# An antibody Fv against a bacterial DUF1905 protein

The starting design was an antibody Fv set against a bacterial DUF1905 domain-containing protein. All structures and binding outcomes here came from computation, not experiment.

Target: MEFRFSGEIWHWRGPSPFYFVTMPEDQCRELHEVSAAVSYGWGCVPCTVTLGDTTWQTSMFPKDGRYLVPLKAKVRRAEDVDEGMVVDLRLAVSS

Starting design: VH: QITLKESGPTLVKPTQTLTLTCTFSGFSLDNPGIVFSWIRQPPGKALEWLASILLFGGPKNNPSLKSRLTVTKDTSKNQVVLTMTNMDPVDTATYYCAREDLSGYYAIGLDVWGQGTLVTVSS VL: DIQMTQSPSSLSTSVGDRVTITCRASQGIYNYLAWYQQKPGKAPKLLIYAASSLYSGVASRFSGSGSGTDFTFTISSLQPEDVATYFCQQNKTALLTFGQGTKLEIK

Here is the predicted structure of the unmutated complex.
């Protein structure tokens, strides 16, 4: 199952900065319909993400009816992206 | 090297509140998928999960112990704190903190454990 | 919650023997099961994750199999240093649950 979307990079304000792109609502609804089969633990969904020339494996985190895609520092440095930028993501969820 | 260490009192009287601190080091704080768990083991008995906290989010507590447990975090101090109220002799156990990283492609489980601390509850 | 039931509770066997321990979940957990080794006075050590994947640095004589509700942990040829208690743990849910453990001894 594969998704493509654009989103703005935002960060969670706290003592440790975490950076995310939020999955669009319509795609979140599609994923949520199969979430029991693809999620674990705290409702996290394992995925493979591509941004520009960087592909990495991570998990999306559920929050407030949406899924958050974490952008770790290594990825942000490799693609020279930061908070406020709009990025295009390709995302694959294994079944 | 990732490390976890439990600290706190080793002797507690019945009805008192136990406070244990897990101090961690050796991993990036930009990883929102880190879960810290408190787990106990009475002498010669099975492991029992107490509570967990997602570094990014809030806690989950074992329903059988519900209001007795509070877990908080202070990422600026690299600490997770367990508070357990109304201690009783049956709560005598070795208390562990452990972590899991949910940000990988597979759920790996509790791959780093502290050495544990024995807490004895007696009058 | 999801109950994890291990069998046997204890096992005594000889160096070089094949050891098999089973774990059953009270409901389907896919492959979200881990196996741990715990030596007396020590913290548990992760051996197997995702039912069958060998954790980094763990000897290849350890293996796991199964999915859904029925899981198996195997030591292909028991070594003296493998004397320990072994237990399974599900992480399909955030409410972690452990098997009661299997104490392994050498005759």
């Amino acid at each position: 199952m594969e998704f493509r979307f654009s989103g703005e990079i935002w960060h969670w304000r706290g003592p440790s900065p975490f950076y995310f792109v939020t999955m669009p609502e319509d795609q979140c609804r599609e994923l949520h319909e199969v979430s029991a089969a693809v999620s674990y633990g705290w409702g996290c969904v394992p995925c493979t993400v591509t941004l520009g020339d960087t592909t990495w494996q991570t998990s999306m985190f559920p929050k407030d009816g949406r899924y958050l895609v974490p952008l770790k520092a290594k990825v942000r440095r490799a693609e020279d992206v930061d908070e406020g930028m709009v990025v295009d993501l390709r995302l694959a969820v294994s079944s | 090297q990732i490390t976890l260490k439990e600290s706190g009192p080793t002797l507690v009287k019945p009805t008192q509140t136990l406070t244990l601190t897990c101090t961690f080091s050796g991993f990036s704080l930009d990883n929102p998928g880190i879960v810290f768990s408190w787990i106990r083991q009475p002498p010669g008995k099975a492991l029992e999960w107490l509570a967990s906290i997602l570094l990014f989010g809030g806690p989950k507590n074992n329903p059988s112990l519900k209001s007795r447990l509070t877990v908080t975090k202070d990422t600026s101090k690299n600490q997770v704190v367990l508070t357990m109220t109304n201690m009783d002799p049956v709560d005598t156990a070795t208390y562990y903190c452990a972590r899991e990283d949910l940000s990988g492609y597979y759920a790996i489980g509790l791959d780093v454990w502290g050495q544990g601390t024995l807490v004895t509850v007696s009058s | 919650d999801i109950q994890m039931t291990q069998s046997p509770s204890s096992l005594s066997t000889s160096v070089g023997d094949r050891v098999t321990i089973t774990c059953r979940a009270s409901q389907g957990i896919y492959n979200y099961l881990a196996w741990y080794q715990q030596k007396p006075g020590k913290a548990p050590k992760l051996l197997i994750y995702a039912a069958s994947s060998l954790y980094s640095g763990v000897a290849s004589r350890f293996s796991g199999s199964g999915s859904g509700t029925d899981f198996t942990f195997t030591i292909s040829s028991l070594q003296p240093e493998d004397v320990a208690t072994y237990f399974c743990q599900q992480n399909k849910t955030a409410l972690l649950t452990f098997g009661q453990g299997t104490k392994l001894e050498i005759k």

Residues are numbered sequentially along each chain, with the antibody's marked heavy or light. In the starting model, target W42 was surrounded by heavy V35, L54, K60 and L102 and light A94, while the light CDR3 backbone hydrogen-bonded to target G41. Heavy P32 and F56 covered an aromatic patch around target F18 and F20, and the heavy CDR3 backbone bonded to the target strand at T58 and S59. This design was the first template, the running best from which each mutant was made.

## Around target W42 and the aromatic patch

Heavy V35->Y + heavy K60->N changed two side chains that lay against target W42. The mutant scored far below the template and could not be placed on the target reliably. Tyrosine may have crowded the site, but its effect could not be separated from the loss of lysine.

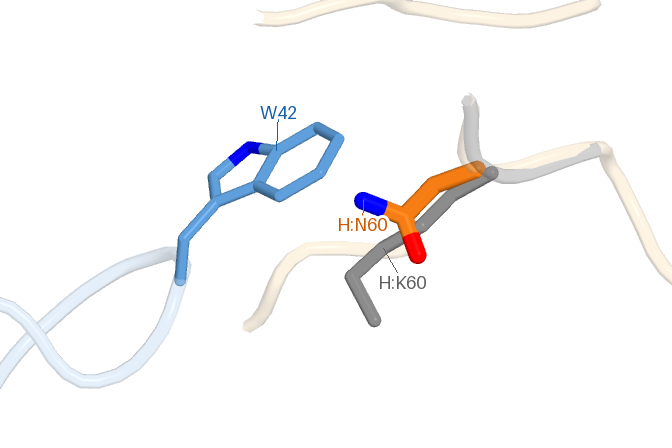
Heavy K60->N by target W42, with the mutant laid onto the template's pose (old side chain gray, new orange, target blue). Throughout, dashed lines are the polar contacts of just the one model drawn; the discussion ignores those that don't recur across predictions.

Heavy S52->T added a methyl group to a residue that only grazed target W42. Predicted affinity was lower. Threonine pressed more closely on the tryptophan, and heavy Y105 reached target P46. The added bulk may have strained an already snug site.

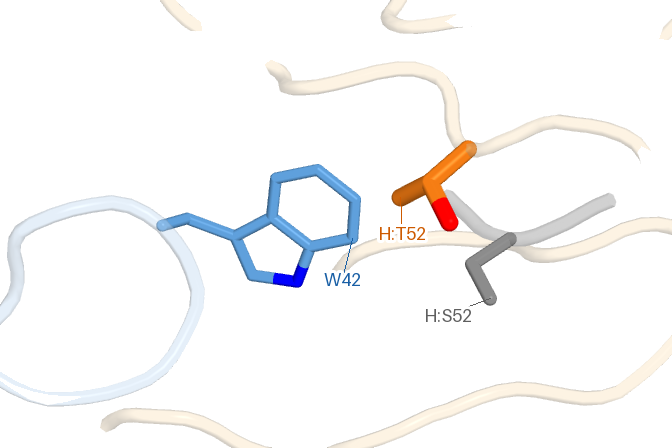
Heavy S52->T beside target W42.

Heavy F56->K + heavy L102->I replaced a ring touching target W12, F18, F20, K63 and L68 and a leucine touching target Y40, W42 and C44. The pair was predicted to be deleterious. Lysine held only target F18. Isoleucine kept the packing but lost a backbone hydrogen bond to target S59. Putting a charge on the aromatic patch was a plausible cost, though this mutant did not isolate it.

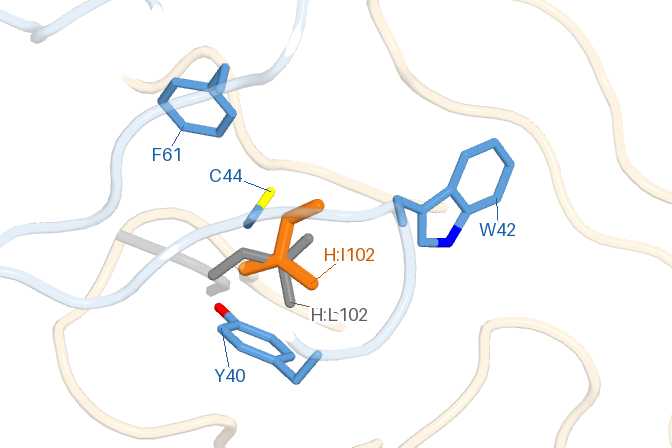
Heavy L102->I among target Y40, W42, C44 and F61.

Heavy L29->F enlarged a residue that skimmed target S16 and F18. The change was predicted to be neutral. The ring settled against target S16, a small polar residue that probably offered little hydrophobic surface to bury.

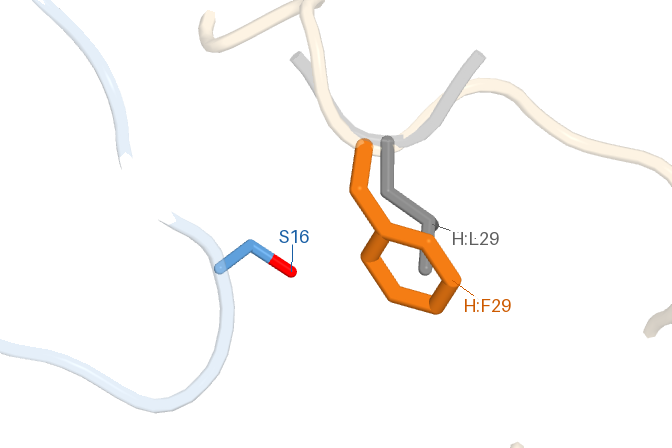
Heavy L29->F next to target S16.

Heavy V35->L + heavy G58->Y altered a valine resting on target W42 and a glycine at its fringe. The mutant scored about level with the template. Leucine kept the contact, tyrosine stayed peripheral, and heavy F56 gained target F61. Heavy position 35 apparently had room for a slightly larger aliphatic group.

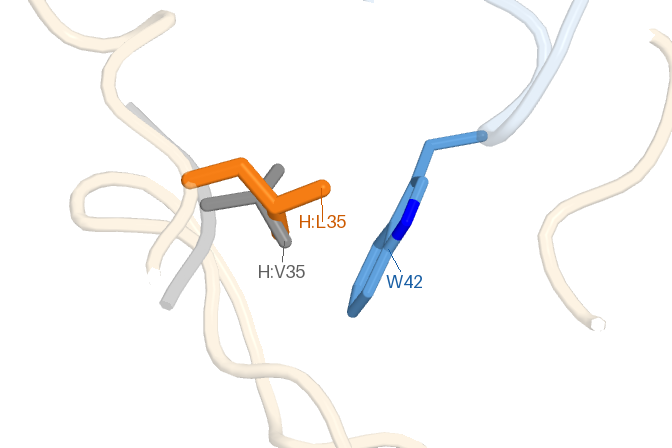
Heavy V35->L beside target W42.

Heavy F56->M put a flexible chain where the ring had spanned the aromatic patch and target K63 and L68. Predicted affinity was essentially unchanged. Methionine kept target F18 and F20 and added F61, while giving up W12, K63 and L68. Hydrophobic character seemed to matter more here than a ring.

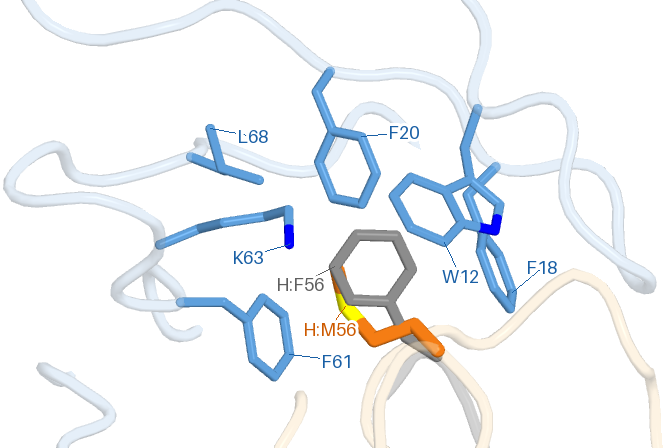
Heavy F56->M with target W12, F18, F20, F61, K63 and L68.

Heavy P32->L replaced a proline seated on target F18, F20, F61 and P70. The result was predicted to be neutral. Leucine traded target P70 for W12, and the heavy L29 backbone bonded to target S16. However, heavy F56 lost target W12 and F20, and heavy L102 lost its bond to target S59, so gains and losses may have cancelled.

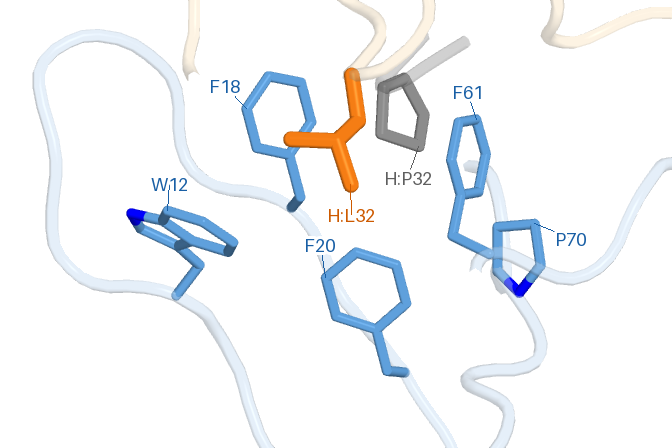
Heavy P32->L with target W12, F18, F20, F61 and P70.

## The target G41 loop and the interface rim

Light K92->Y changed a residue that hydrogen-bonded to the backbone of target A36, S39 and G41. It was predicted to impair binding. Only the main-chain bond to target G41 survived, and light A94 lost its own bond to that glycine. A rigid ring probably could not reach backbone carbonyls as lysine's flexible amine could.

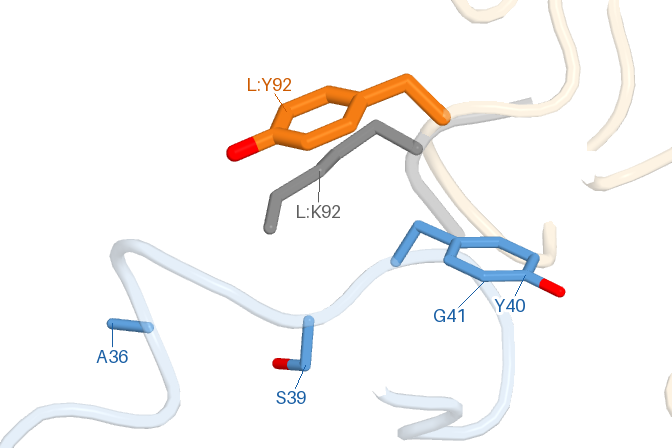
Light K92->Y near target A36, S39, Y40 and G41.

Heavy L29->T + heavy K60->Y replaced a leucine brushing target S16 and F18 and a lysine lying along target W42. The mutant scored below the template. Threonine remained marginal and tyrosine still met the tryptophan, but the bond from light A94 to target G41 disappeared. The loop may have shifted, though neither change could be blamed alone.

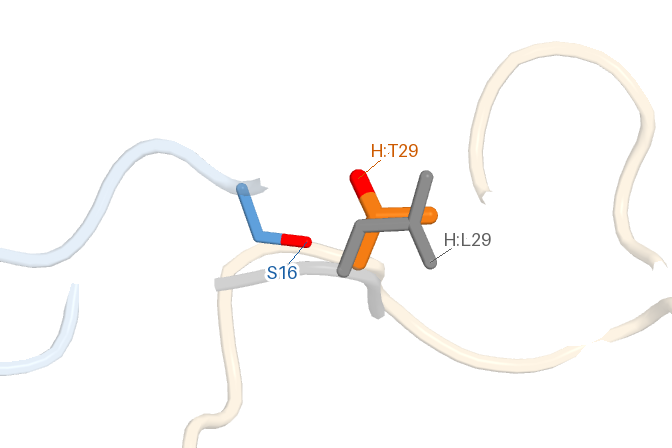
Heavy L29->T near target S16.

Heavy Y105->W exchanged a tyrosine that leaned on target Q57 and hydrogen-bonded to target S94. Predicted affinity fell. Tryptophan retained the packing without the bond, suggesting that the hydroxyl was worth more than a larger ring.

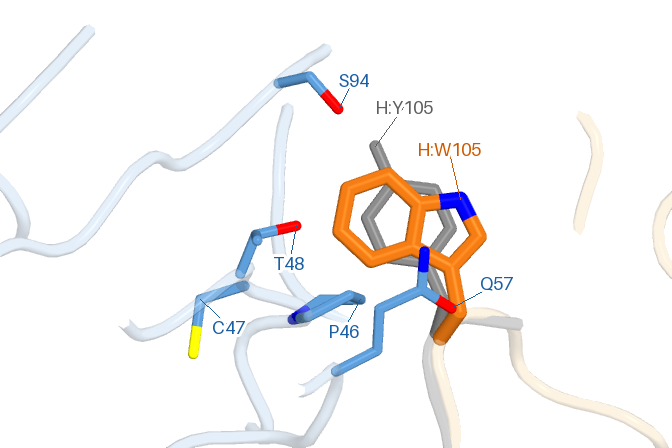
Heavy Y105->W with target P46, C47, T48, Q57 and S94.

Heavy D30->Y + heavy V35->W replaced an aspartate bonded to the backbone of target A73 and the valine against target W42. The pair was predicted to be strongly deleterious, and no trustworthy bound model emerged. Both mutants with an aromatic at heavy position 35 had fared very poorly, which suggested a size limit, although each carried a second change.

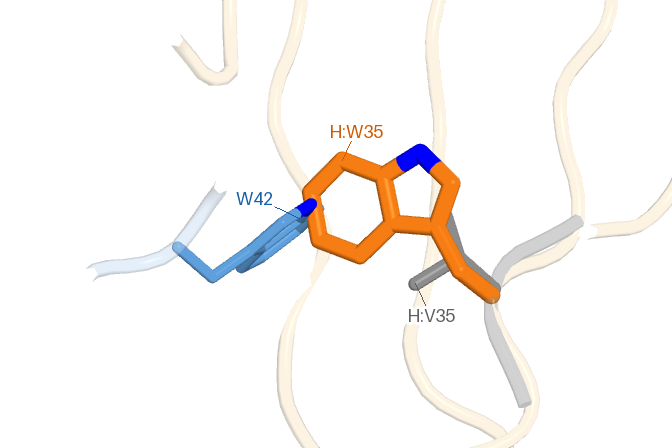
Heavy V35->W by target W42, with the mutant laid onto the template's pose.

## The heavy loops facing target Y40 and K72

Heavy L102->I, now alone, reshaped the leucine that touched target Y40, W42 and C44 and bonded through its backbone to Y40 and S59. It scored about the same as the template. Isoleucine added target F61 and lost the S59 bond, while heavy G104 gained a bond to target Y40 and heavy Y105 met target P46. This pointed to heavy F56->K as the likely liability in the earlier pair.

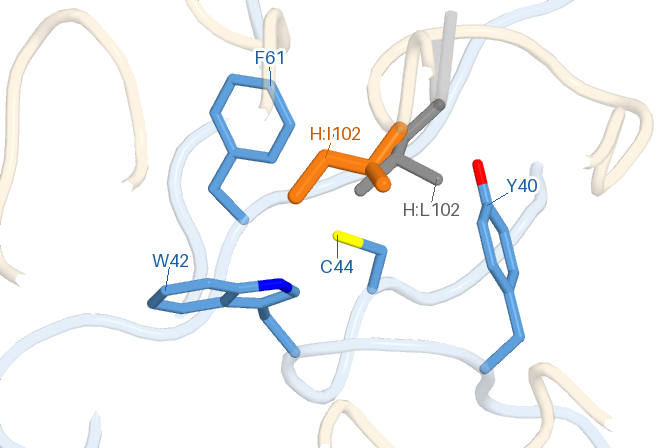
Heavy L102->I with target Y40, W42, C44 and F61.

Heavy N31->E introduced an acid where asparagine had only glancing contact with target F18 and K72. Predicted binding hardly moved. Glutamate stayed at the margin, apparently without pairing usefully with the lysine. Heavy F56 lost target F20 and heavy S103 lost its bond to target K72, at no evident net cost.

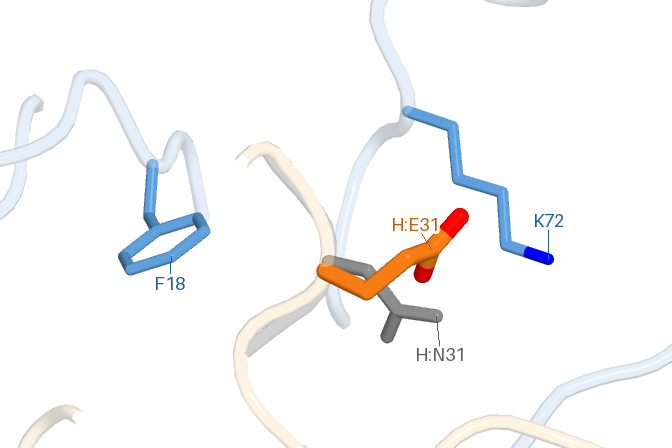
Heavy N31->E near target F18 and K72.

Heavy L102->T put a smaller, polar residue in place of the leucine on target Y40, W42 and C44. It was predicted to improve binding and became the template. Threonine kept the packing and backbone bond with target Y40 but released W42, C44 and S59. Heavy G104 bonded to target Y40 and heavy Y105 met target P46, yet the neutral isoleucine mutant had shown both gains. The contacts therefore did not explain the improvement.

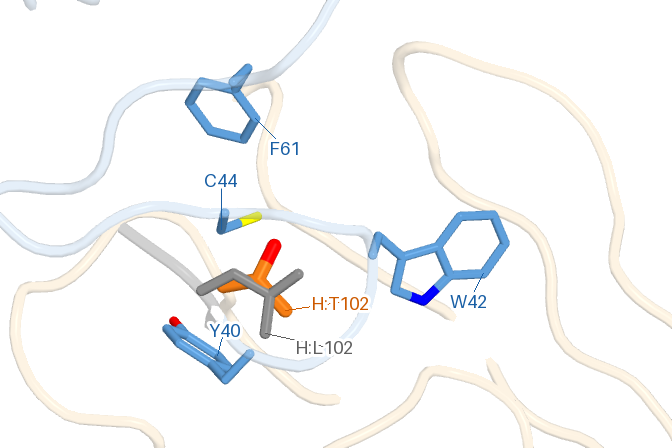
Heavy L102->T with target Y40, W42, C44 and F61.

## Heavy CDR2 and the target strand

Heavy I53->T changed a residue that scarcely reached target W42. Predicted affinity was far lower than that of the new template. The contact remained just as faint and gave no explanation. Isoleucine may have supported the loop from within the antibody.

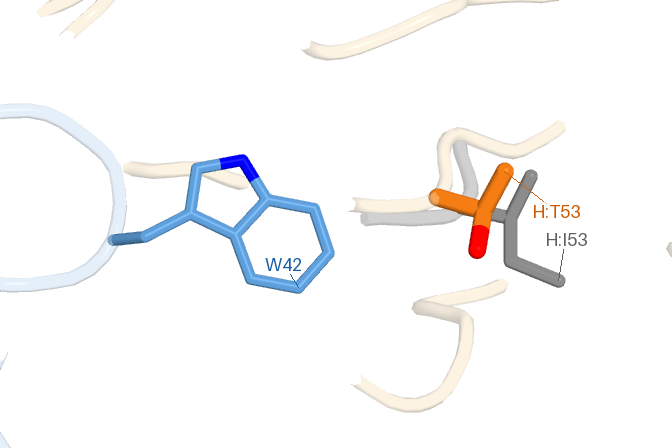
Heavy I53->T near target W42.

Heavy L54->N swapped a leucine on target W42 for an amide of similar size. The mutant scored above the template and replaced it, carrying heavy T102 along. Asparagine still lay on the tryptophan. Heavy F56 gained target F61, heavy T102 bonded to target S59 and light Y30 reached target A36, while heavy S103 lost target F61 and heavy G104 its bond to target Y40. The benefit may have come from a small resettling of the whole interface.

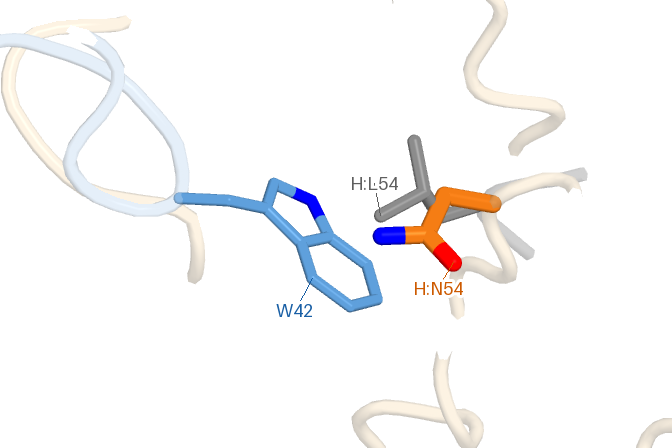
Heavy L54->N against target W42.

Heavy F56->L + heavy S103->G trimmed a ring then touching target W12, F18 and F61 and a serine whose backbone paired with target S59. The combination was predicted to be beneficial, and both changes entered the template. Leucine kept those aromatic partners and added target F20. Glycine kept the pairing and added a backbone bond to target T58. A closer hydrophobic fit, a more pliable backbone or both could have been responsible.

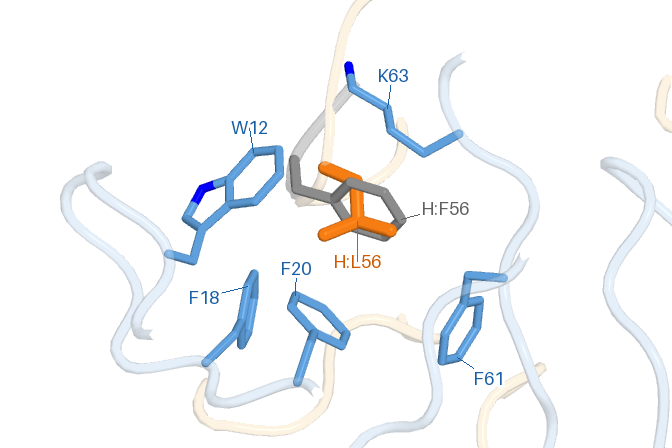
Heavy F56->L with target W12, F18, F20, F61 and K63.

## The light chain edge

Light Y30->N + light N91->E changed a tyrosine covering target A36 and A37 and an asparagine whose backbone bonded to target G41. Predicted affinity was lower, so the template was kept. Light N30 only brushed target A37, light E91 preserved the backbone bond, and heavy G104 regained its bond to target Y40. Either uncovering the helical alanines or introducing a charge could have been the cost.

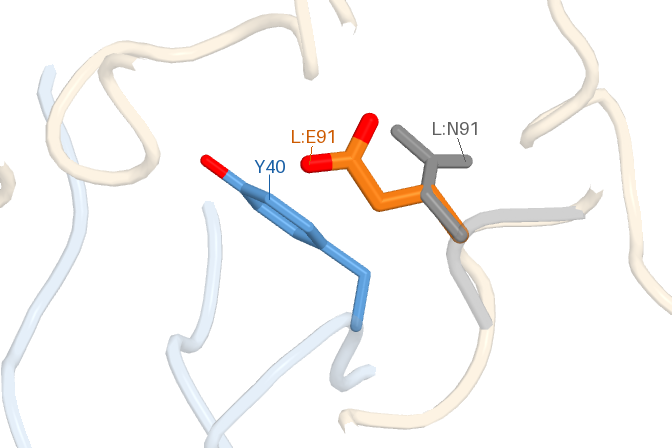
Light N91->E beside target Y40.

## The whole interface

The best design combined heavy L54->N + heavy F56->L + heavy L102->T + heavy S103->G. It scored far above the starting design, and its interface was predicted with confidence.

Final design: VH: QITLKESGPTLVKPTQTLTLTCTFSGFSLDNPGIVFSWIRQPPGKALEWLASINLLGGPKNNPSLKSRLTVTKDTSKNQVVLTMTNMDPVDTATYYCAREDTGGYYAIGLDVWGQGTLVTVSS VL: DIQMTQSPSSLSTSVGDRVTITCRASQGIYNYLAWYQQKPGKAPKLLIYAASSLYSGVASRFSGSGSGTDFTFTISSLQPEDVATYFCQQNKTALLTFGQGTKLEIK

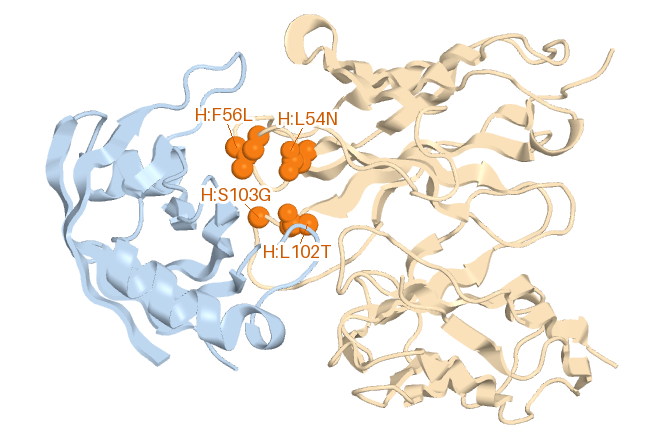
The final complex, with the target pale blue, the antibody pale orange and side chains that differ from the start as orange spheres.

The predictions favored a binder that enclosed target W42 without crowding it: valine or leucine at heavy 35, serine at heavy 52 and asparagine at heavy 54, alongside the retained heavy K60. The aromatic patch of target W12, F18, F20 and F61 suited hydrophobic residues at heavy 32 and 56, with no need for an aromatic ring. Threonine was preferred at heavy 102, against target Y40.

The favored polar contacts were largely with backbone. Glycines at heavy 103 and 104 bonded to the target strand at T58 and S59, light 91, 92 and 94 held target G41, and lysine at light 92 reached target A36 and S39. Tyrosine at heavy 105 added a bond to target S94.

The predictions argued against tyrosine at light 92, tryptophan at heavy 105, and threonine at heavy 52 or especially heavy 53, where isoleucine mattered despite little target contact. Less certainly, since the changes came in pairs, they also disfavored aromatics at heavy 35, lysine at heavy 56, and losing light Y30 while adding an acid at light 91.